# Reading an antibody interface on nitrogen regulatory protein P-II

The target was nitrogen regulatory protein P-II from Novosphingobium. Its site was a mostly helical surface that mixed charged and hydrophobic side chains, with small contributions from strands and a loop. The binder was an antibody Fv.

Target sequence: MIQTFTRKRIDILVDAPLTDWLVEKARQAGIPHHSLLPVHSGEGRSGTWRDDDGFGSVAKRMFVAVSNEEKVGHLLELLAPRIETHGLVITVYDVEVIRGERF

Starting design: VH: EVQLVESGGGLVKPGGSLRLSCAASGFTFSYSSMHWVRQTPEKRLEWVATIQSDSEYKYFPDSVKGRFTISRDNAKNSLYLQMNSLRAEDTAVYYCARVRYSLSRGIYYGTDVWGQGTTVTVSS VL: DIVMTQTPLSLSVTPGQPASISCKSSQRLRSVFTNNALNWYLQKPGQSPQLLIYYASRRFSGVPDRFSGSGSGTDFTLKISRVEAEDVGVYYCMQDLNGRLTFGGGTKVEIK

Backbone model:
Amino acid sequence: MIQTFTRKRIDILVDAPLTDWLVEKARQAGIPHHSLLPVHSGEGRSGTWRDDDGFGSVAKRMFVAVSNEEKVGHLLELLAPRIETHGLVITVYDVEVIRGERF
Amino acid sequence: EVQLVESGGGLVKPGGSLRLSCAASGFTFSYSSMHWVRQTPEKRLEWVATIQSDSEYKYFPDSVKGRFTISRDNAKNSLYLQMNSLRAEDTAVYYCARVRYSLSRGIYYGTDVWGQGTTVTVSS
Amino acid sequence: DIVMTQTPLSLSVTPGQPASISCKSSQRLRSVFTNNALNWYLQKPGQSPQLLIYYASRRFSGVPDRFSGSGSGTDFTLKISRVEAEDVGVYYCMQDLNGRLTFGGGTKVEIK
């Protein structure tokens, strides 16, 4: 039987030029490991977008990380002044992980 | 147990300076934004400063901007308020307070823990 | 800055009777990040303020269910369904919409 452990997953939709800034904030919060997923296209409150842009278009990425409640809370504290101005879409939810000591 | 203990209050003449300290224990201080909030003799509560966990953002109301500075030493679990050019209207009990982000019940957050306060009196 | 107007200034209540405190803000306490960025605090005699209600209506951990918050936009209310002796103190509303906190003027609650 495989033992699982409850952790937090945080997903952040972010403009591609802001990903280095976001990764640095995550490192400061104690979350050094993440995945950046390309996002082909989408639609939000401010309109639609696509990753096959020409000049003047901004692609988006999905930042994905798994951590504990304390570190995810710290990341949210660091991001709070910029959520609206940077148009971040953030979701946090419980996940079960295998090898819980890694997170 | 979460504790915040302020110190450094006292009597000072108008135009003088005073430095307040807040010692934190029982939580990860380096992960929290912190406030200074004061309570006037009339029992009004007034926010006076905020600092993020990494000191990148510091916020002040116009009433103290340019006269007060806020800092923290995360290695010492300490928060500071430097008050310069003090005026009679700065007379108050000064509290430090923790900003809490909690995910177990949703997102926010208030100033959930306040210290016991330190008294500053600005008088001739 | 957002002005918080709190009424009444004081309230004298027979034990076991309800109490109601109003808080009005000079602008809406809602953004894309935060809904109803309004908190209620109680400062008991000789103590520091303690959090009762956050997001206008959510009770903080350990707060009795006789406390309830309501309202949205600019008009907010704290209700105590049956006032007890331990509820004596000064109640404050506070807004935290944009990191620049402002407080209501306070409502002193006493037992008659």
């Amino acid at each position: 039987m495989i033992q699982t452990f409850t952790r937090k997953r945080i997903d952040i939709l972010v403009d591609a030029p802001l990903t280095d800034w976001l990764v640095e904030k995550a490192r400061q919060a104690g979350i050094p490991h993440h995945s950046l997923l390309p996002v082909h296209s989408g639609e939000g409150r401010s309109g639609t977008w696509r990753d096959d842009d020409g000049f003047g278009s901004v692609a988006k990425r999905m930042f994905v990380a798994v951590s504990n409640e304390e570190k995810v809370g710290h990341l949210l504290e660091l991001l709070a002044p910029r959520i609206e101005t940077h148009g971040l879409v953030i979701t946090v939810y419980d996940v079960e992980v295998i090898r819980g000591e890694r997170f | 147990e979460v504790q915040l203990v302020e110190s450094g209050g006292g009597l000072v003449k108008p135009g003088g300076s005073l430095r307040l300290s807040c010692a934190a224990s029982g939580f990860t201080f380096s992960y929290s934004s912190m406030h200074w909030v004061r309570q006037t003799p009339e029992k009004r509560l007034e926010w006076v400063a905020t600092i993020q966990s990494d000191s990148e953002y510091k916020y002040f109301p116009d009433s103290v901007k340019g006269r007060f500075t806020i800092s923290r030493d995360n290695a010492k679990n300490s928060l500071y308020l430097q008050m310069n050019s003090l005026r009679a209207e700065d007379t108050a009990v000064y509290y430090c307070a923790r900003v809490r982000y909690s995910l177990s019940r949703g997102i926010y957050y208030g100033t959930d823990v306040w210290g016991q306060g330190t008294t500053v009196t600005v008088s001739s | 800055d957002i002005v918080m107007t709190q009424t009444p200034l004081s309230l004298s209540v027979t034990p076991g009777q309800p109490a109601s405190i109003s808080c009005k803000s000079s602008q809406r306490l809602r953004s894309v990040f935060t809904n109803n960025a309004l908190n209620w605090y109680l400062q008991k005699p000789g103590q520091s303020p303690q959090l009762l209600i956050y997001y206008a209506s959510r009770r903080f951990s350990g707060v009795p269910d006789r406390f309830s918050g309501s309202g949205s936009g600019t008009d907010f209310t704290l209700k105590i369904s049956r006032v007890e002796a331990e509820d004596v103190g000064v109640y404050y509303c506070m807004q935290d919409l944009n990191g620049r906190l402002t407080f209501g003027g306070g409502t002193k609650v006493e037992i008659k």

The effects described here, structures and outcomes alike, were computed rather than measured, and real binding may differ. Binder residues are marked HC (heavy chain) or LC (light chain), and unmarked residues belong to the target. Numbering is sequential along each chain rather than by an antibody scheme.

In the starting model, CDR-H1 and CDR-H2 lay along the helix bearing Glu70, His74 and Glu77, with CDR-H2 also reaching Lys25, Pro81 and Arg82. CDR-H3 covered the flank around Val72 and Leu76, while CDR-L1 met Ile83 and Glu84. Each trial edited the best design so far, called the parent.

## Trial 1: HC S53R, HC Y57L and HC L103H

With HC S53R, Y57L and L103H, predicted binding came out far weaker than for the parent, here the starting design. HC Ser53 had hydrogen-bonded to His74 and Glu77, HC Tyr57 had rested against Pro81 and Arg82, and HC Leu103 had covered Lys8, Glu69, Val72 and Val92. The variant could not be placed reliably, so the loss could not be assigned to any one edit. All were dropped.

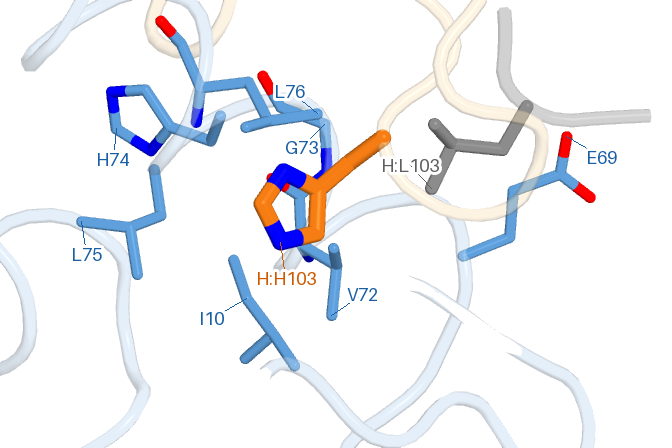
HC L103H overlaid on the parent's pose near Glu69, Val72 and Leu76, with the old side chain gray, the new one orange and target residues blue. Only one of the repeated predictions is pictured each time, with dashes for its possible hydrogen bonds; a bond that most other predictions lack is treated as absent in the text.

## Trial 2: HC D54S

When HC D54S was made, predicted binding went up. In CDR-H2, HC Asp54 had formed a salt bridge with Lys25 and leaned on Leu78, whereas serine only grazed Leu78. Nearby, HC Gln52 moved its packing from Pro81 to Leu78.

Holding a carboxylate against a hydrophobic side chain may have cost more than the salt bridge repaid, especially as HC Glu56 already paired with Lys25. The edit was carried forward.

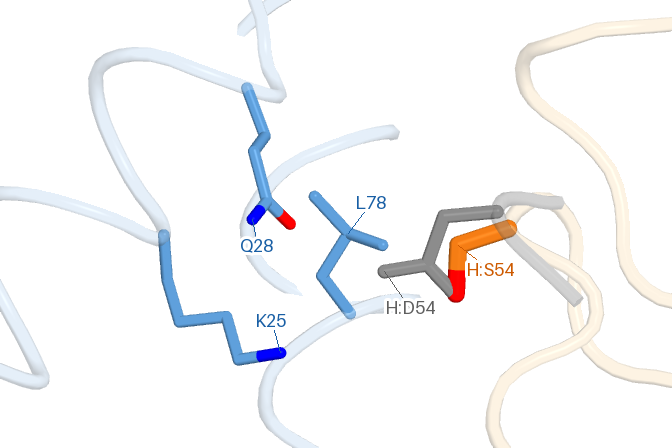
HC D54S beside Lys25, Gln28 and Leu78.

## Trial 3: HC S30H

Swapped into the parent, HC S30H impaired predicted binding. HC Ser30 in CDR-H1 had only brushed His74, and the new histidine hydrogen-bonded to it through its own backbone. That apparent gain did not explain the decline, and serine stayed.

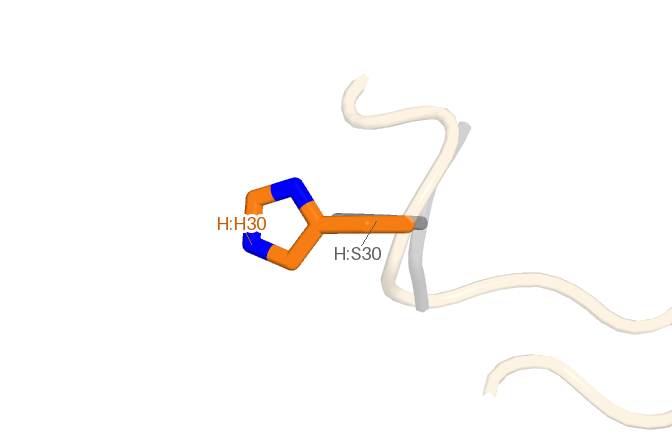
HC S30H, with no target residue near enough to be drawn.

## Trial 4: HC Q52T

With HC Q52T, modelled binding was far weaker than for the parent. HC Gln52 in CDR-H2 had hydrogen-bonded to the backbone of Glu77 and Leu78 while lying against Leu78. The variant had no dependable pose. Threonine is also polar, but it is shorter and branched, so it probably could not reach the same backbone atoms. Glutamine was retained.

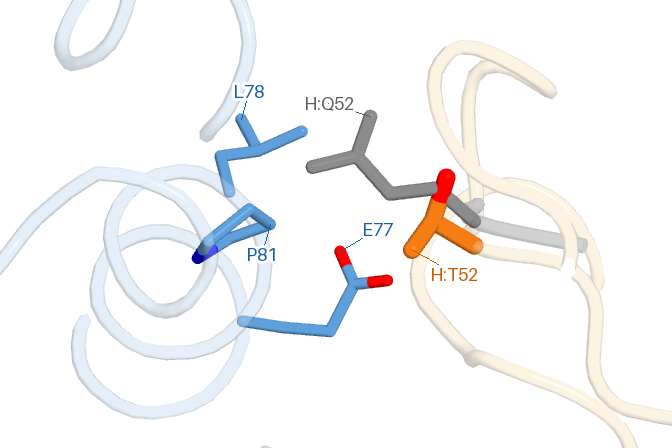
HC Q52T with Glu77, Leu78 and Pro81.

## Trial 5: HC Y57F

Making HC Y57F raised predicted binding. This CDR-H2 ring still sat against Pro81 and Arg82, but without the hydroxyl it no longer hydrogen-bonded to Arg82. HC Glu56 gained a salt bridge to that arginine, while HC Ser33 lost its backbone hydrogen bond to Glu77. Removing the hydroxyl may have freed Arg82 for a charged partner. This variant became the parent.

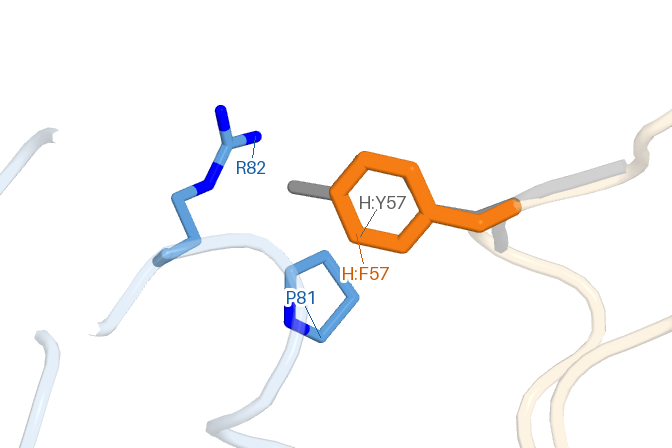
HC Y57F next to Pro81 and Arg82.

## Trial 6: HC L103R

Introduced into the parent, HC L103R weakened computed binding. HC Leu103 in CDR-H3 had nestled against Glu69, Val72, Gly73 and Leu76, with its backbone hydrogen-bonded to Lys8 and Glu69. Arginine kept just a glancing contact with Glu69, although HC Ser33 regained its backbone bond to Glu77.

Despite the nearby glutamate, this partly hydrophobic patch beside Lys8 probably suited a compact nonpolar side chain better than a long cation. Leucine stayed.

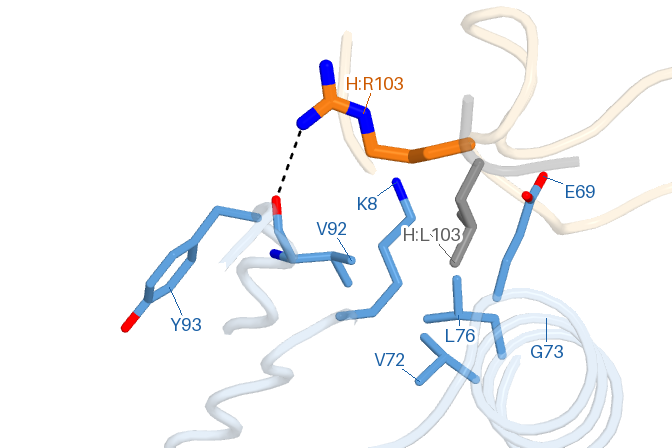
HC L103R among Lys8, Glu69, Val72, Leu76 and Val92.

## Trial 7: HC S53I, HC Y101L and LC F33L

With HC S53I, HC Y101L and LC F33L, predicted binding came out far weaker. In the parent, HC Ser53 had bonded to His74 and Glu77, HC Tyr101 in CDR-H3 had covered Gly73 and Leu76, and LC Phe33 had skimmed Ile83 and Glu84.

No trustworthy complex emerged. Isoleucine cannot replace serine's hydroxyl, which made it a plausible cause, but the trial did not isolate it. The set was discarded.

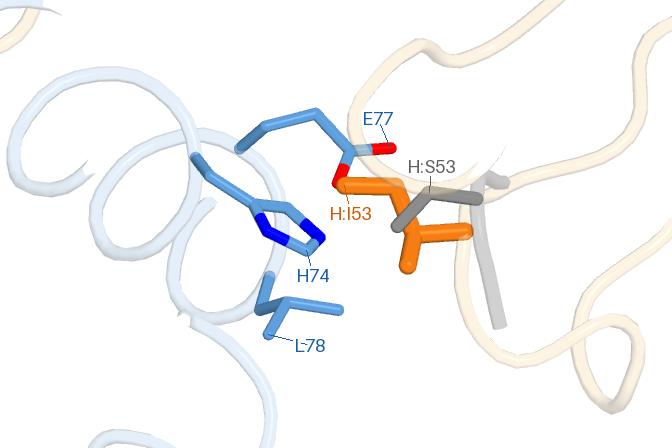
HC S53I superimposed on the parent's pose by His74, Glu77 and Leu78.

## Trial 8: HC S33Y

When HC S33Y was made, expected binding fell sharply. HC Ser33 in CDR-H1 had hydrogen-bonded to Glu77, and the variant's position on the target was uncertain. Tyrosine carries its hydroxyl at the far end of a bulky ring, so it likely overshot the glutamate and crowded the helix. The parent was unchanged.

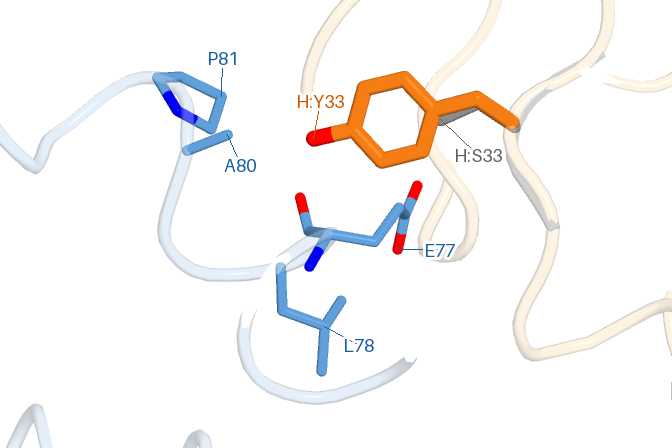
HC S33Y laid onto the parent's pose near Glu77, Leu78, Ala80 and Pro81.

## Trial 9: HC Y31S, HC S54Y and HC S104N

Swapped in together, HC Y31S, S54Y and S104N severely impaired predicted binding. HC Tyr31 had lain across Glu70 and His74, HC Ser54 had just reached Leu78, and HC Ser104 in CDR-H3 had bonded to Glu69 through both backbone and side chain. Without a reliable structure, lost packing, added bulk and altered hydrogen bonding all remained possible causes. None of the edits was kept.

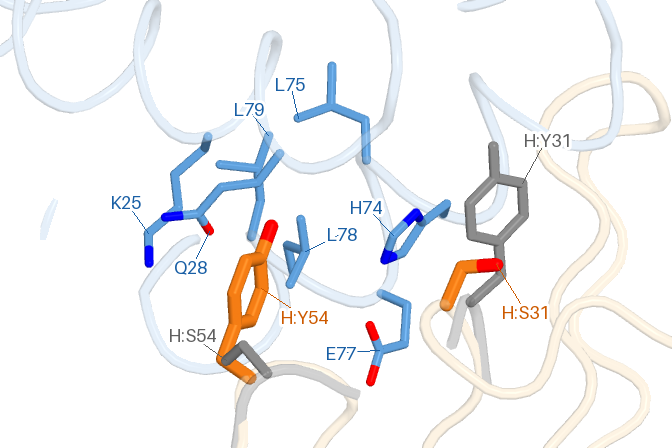
HC Y31S and HC S54Y overlaid on the parent's pose with Lys25, His74, Glu77 and Leu78.

## Trial 10: HC S30Y

With HC S30Y, computed binding was weaker than for the parent. In this parent, the backbone of HC Ser30 hydrogen-bonded to His74. Tyrosine preserved that bond and added packing against His74, but HC Thr28 lost its hydrogen bond to Glu70. A ring here may have nudged CDR-H1 out of place, which would also fit the histidine result. Serine was retained.

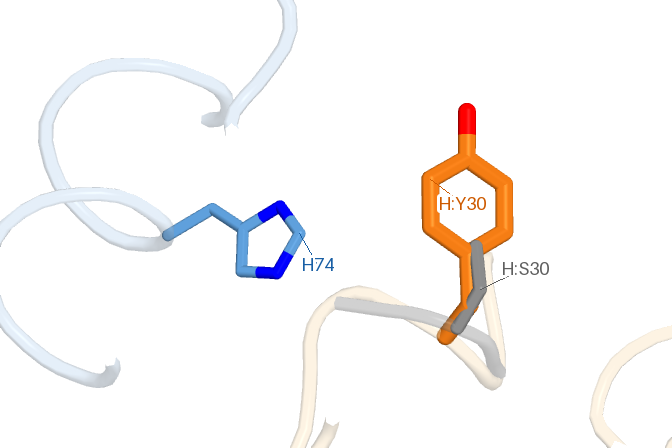
HC S30Y beside His74.

## Trial 11: HC S33V

Making HC S33V sent predicted binding steeply down. Valine could not supply the hydroxyl that HC Ser33 had offered Glu77, and no convincing binding mode was found. Since valine is much smaller than tyrosine, the position seemed to need a well-placed hydroxyl, a very small side chain, or both. The edit was dropped.

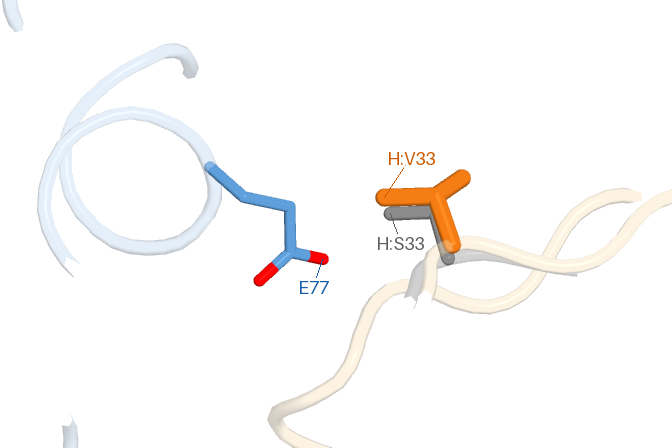
HC S33V placed on the parent's pose next to Glu77.

## Trial 12: HC S53V, HC F57W and LC V32G

Put into the parent, HC S53V, HC F57W and LC V32G greatly reduced modelled binding. HC Ser53 had bonded to His74 and Glu77, HC Phe57 had covered Pro81 and Arg82, and LC Val32 had lacked any consistent contact. The variant's pose was too uncertain to interpret. Loss of the serine was again a suspect, though the larger ring or a more flexible CDR-L1 could have contributed. The parent stood.

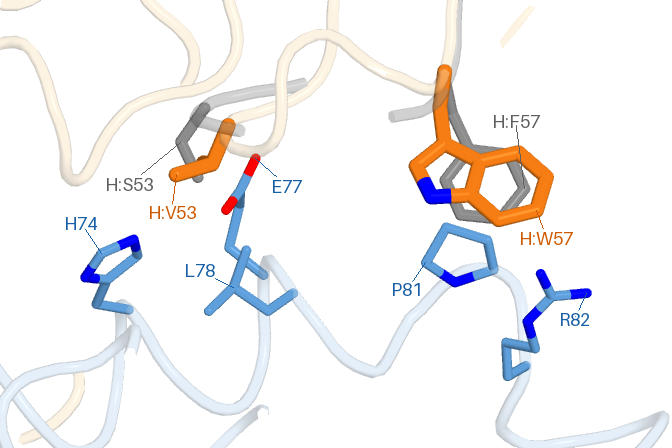
HC F57W and HC S53V on the parent's pose, with His74, Glu77, Pro81 and Arg82.

## Trial 13: HC S30N, HC Y59G and LC F33Y

With HC S30N, HC Y59G and LC F33Y, predicted binding came out far weaker. HC Asn30 lost the backbone bond to His74 and merely brushed it, while HC Gly59 gave up tyrosine's faint contact with Pro81. LC Tyr33 settled more fully against Ile83 and Glu84 and hydrogen-bonded to the Ile83 backbone.

Elsewhere, HC Glu56 exchanged its Arg82 salt bridge for a hydrogen bond to Gln28, and HC Ser33 regained its backbone bond to Glu77. These mixed changes did not account for so large a drop, though glycine might have loosened CDR-H2. Nothing was carried forward.

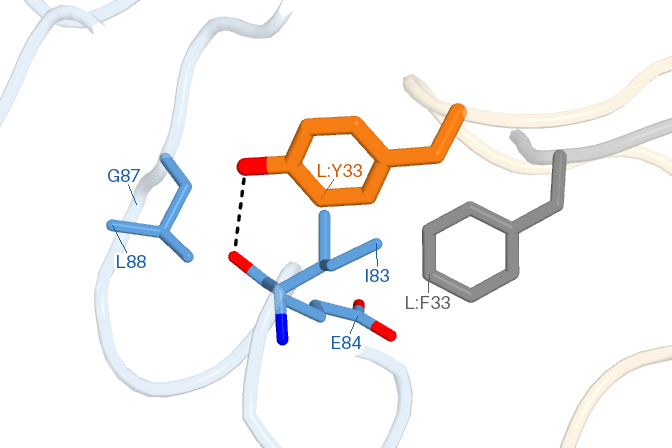
LC F33Y with Ile83, Glu84, Gly87 and Leu88.

## Trial 14: HC S53Q

When HC S53Q was made alone, expected binding dropped steeply. Serine had engaged His74 and Glu77 with its hydroxyl, and Glu77 with its backbone too, whereas the variant yielded no credible pose. Glutamine can also form hydrogen bonds, so polarity alone appeared insufficient. A short side chain probably let the loop approach the helix closely. Serine stayed.

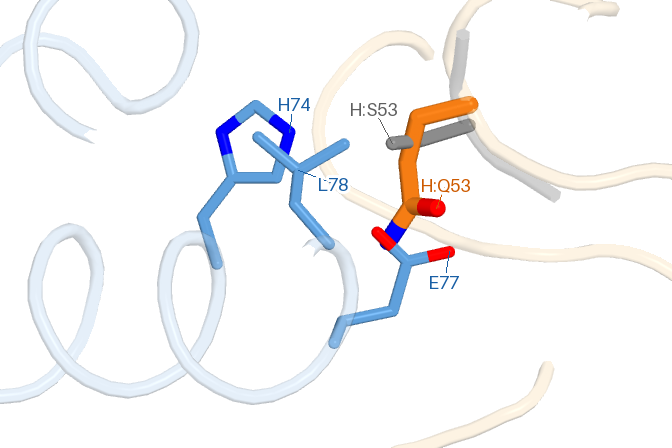
HC S53Q overlaid on the parent's pose by His74, Glu77 and Leu78.

## Trial 15: HC F57Y, HC Y101L and LC L97V

Swapped into the parent, HC F57Y, HC Y101L and LC L97V boosted predicted binding. HC Tyr57 kept the ring's packing and recovered its hydrogen bond to Arg82. HC Leu101 held on to Gly73 and Leu76 and also reached Glu77. In CDR-L3, neither LC Leu97 nor LC Val97 made lasting contact with the target.

Around them, LC Val32 gained packing against Ile83, LC Phe33 met Ala80, and HC Ser33 recovered its backbone bond to Glu77. HC Glu56 lost its Arg82 salt bridge, and HC Ser104 its side-chain bond to Glu69.

The smaller residues may have let the Fv sit closer, but no single edit could be credited. The result also suggested that HC Y101L alone had not caused the loss in trial 7. All three edits were carried forward.

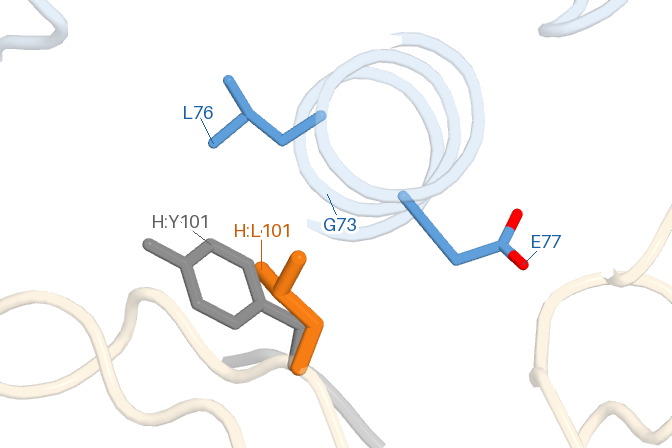
HC Y101L beside Gly73, Leu76 and Glu77.

## Trial 16: HC S54W

With HC S54W, computed binding was far weaker than for the parent. HC Ser54 had made only light contact with Leu78, and the variant could not be positioned with confidence. Although a hydrophobic ring might seem a natural partner for leucine, tryptophan probably needed more room than was available. The edit was rejected.

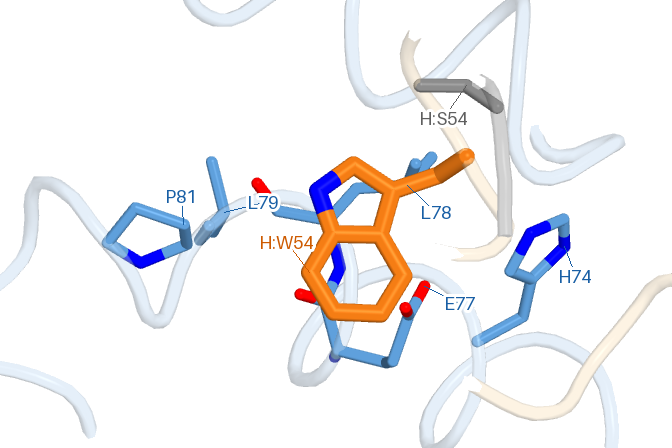
HC S54W superimposed on the parent's pose near His74, Glu77, Leu78 and Pro81.

## Trial 17: HC S33A, HC S53Y and HC Y57R

Making HC S33A, S53Y and Y57R lowered predicted binding drastically. The edits removed the serine hydroxyls directed at Glu77 and replaced the ring lying against Pro81 and Arg82. No reliable pose remained, and although disruption around Glu77 fitted earlier results, the effects could not be separated. The set was dropped.

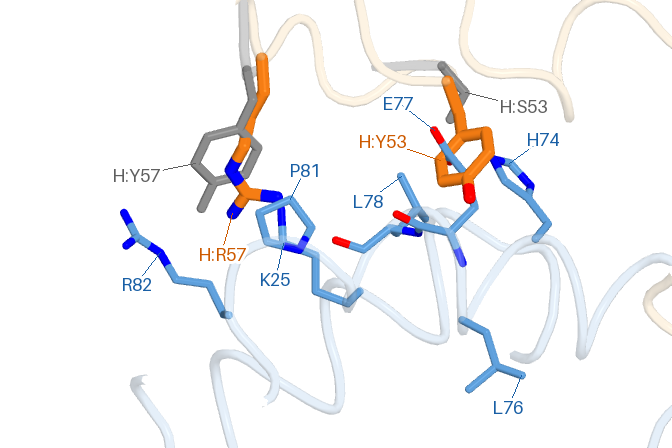
HC Y57R and HC S53Y laid onto the parent's pose with His74, Glu77, Pro81 and Arg82.

## The resulting design

The best design overall came from trial 15 and differed from the start by HC D54S, HC Y101L and LC L97V. Its predicted binding was far better than the start's, with moderate confidence in the modelled interface.

Final design: VH: EVQLVESGGGLVKPGGSLRLSCAASGFTFSYSSMHWVRQTPEKRLEWVATIQSSSEYKYFPDSVKGRFTISRDNAKNSLYLQMNSLRAEDTAVYYCARVRLSLSRGIYYGTDVWGQGTTVTVSS VL: DIVMTQTPLSLSVTPGQPASISCKSSQRLRSVFTNNALNWYLQKPGQSPQLLIYYASRRFSGVPDRFSGSGSGTDFTLKISRVEAEDVGVYYCMQDVNGRLTFGGGTKVEIK

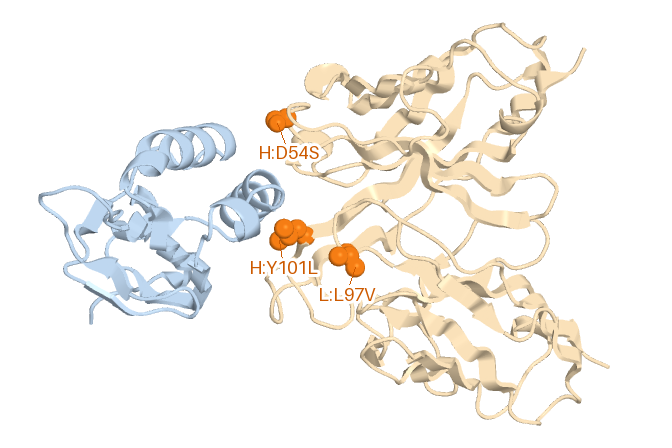
The final complex, with the target pale blue, the binder pale orange and the side chains that differ from the start as orange spheres.

## What this target wants from a binder

The predictions favored a closely fitted polar center around Glu77. That meant small hydroxyl side chains at HC Ser33 and HC Ser53, the reach of HC Gln52 to the target backbone, and a small, uncharged HC Ser54 beside Leu78.

Around that center, they favored nonpolar packing from HC Leu103 against Val72 and Leu76, and from an aromatic ring at HC position 57 against Pro81 and Arg82. Phenylalanine beat tyrosine there in the direct comparison, although the best design carried tyrosine alongside other edits. That design also placed HC Leu101 over Gly73 and Leu76, HC Tyr31 across Glu70 and His74, and HC Glu56 opposite Lys25. LC Val32 and LC Phe33 covered Ile83 and Ala80, but none of these supporting residues was tested alone.

The predictions disfavored larger or branched replacements at HC positions 33 and 53, a shorter side chain at HC 52, rings at HC 30, great bulk at HC 54 and arginine at HC 103. Overall, they rewarded preserving the close fit around Glu77 more consistently than adding contacts at the rim.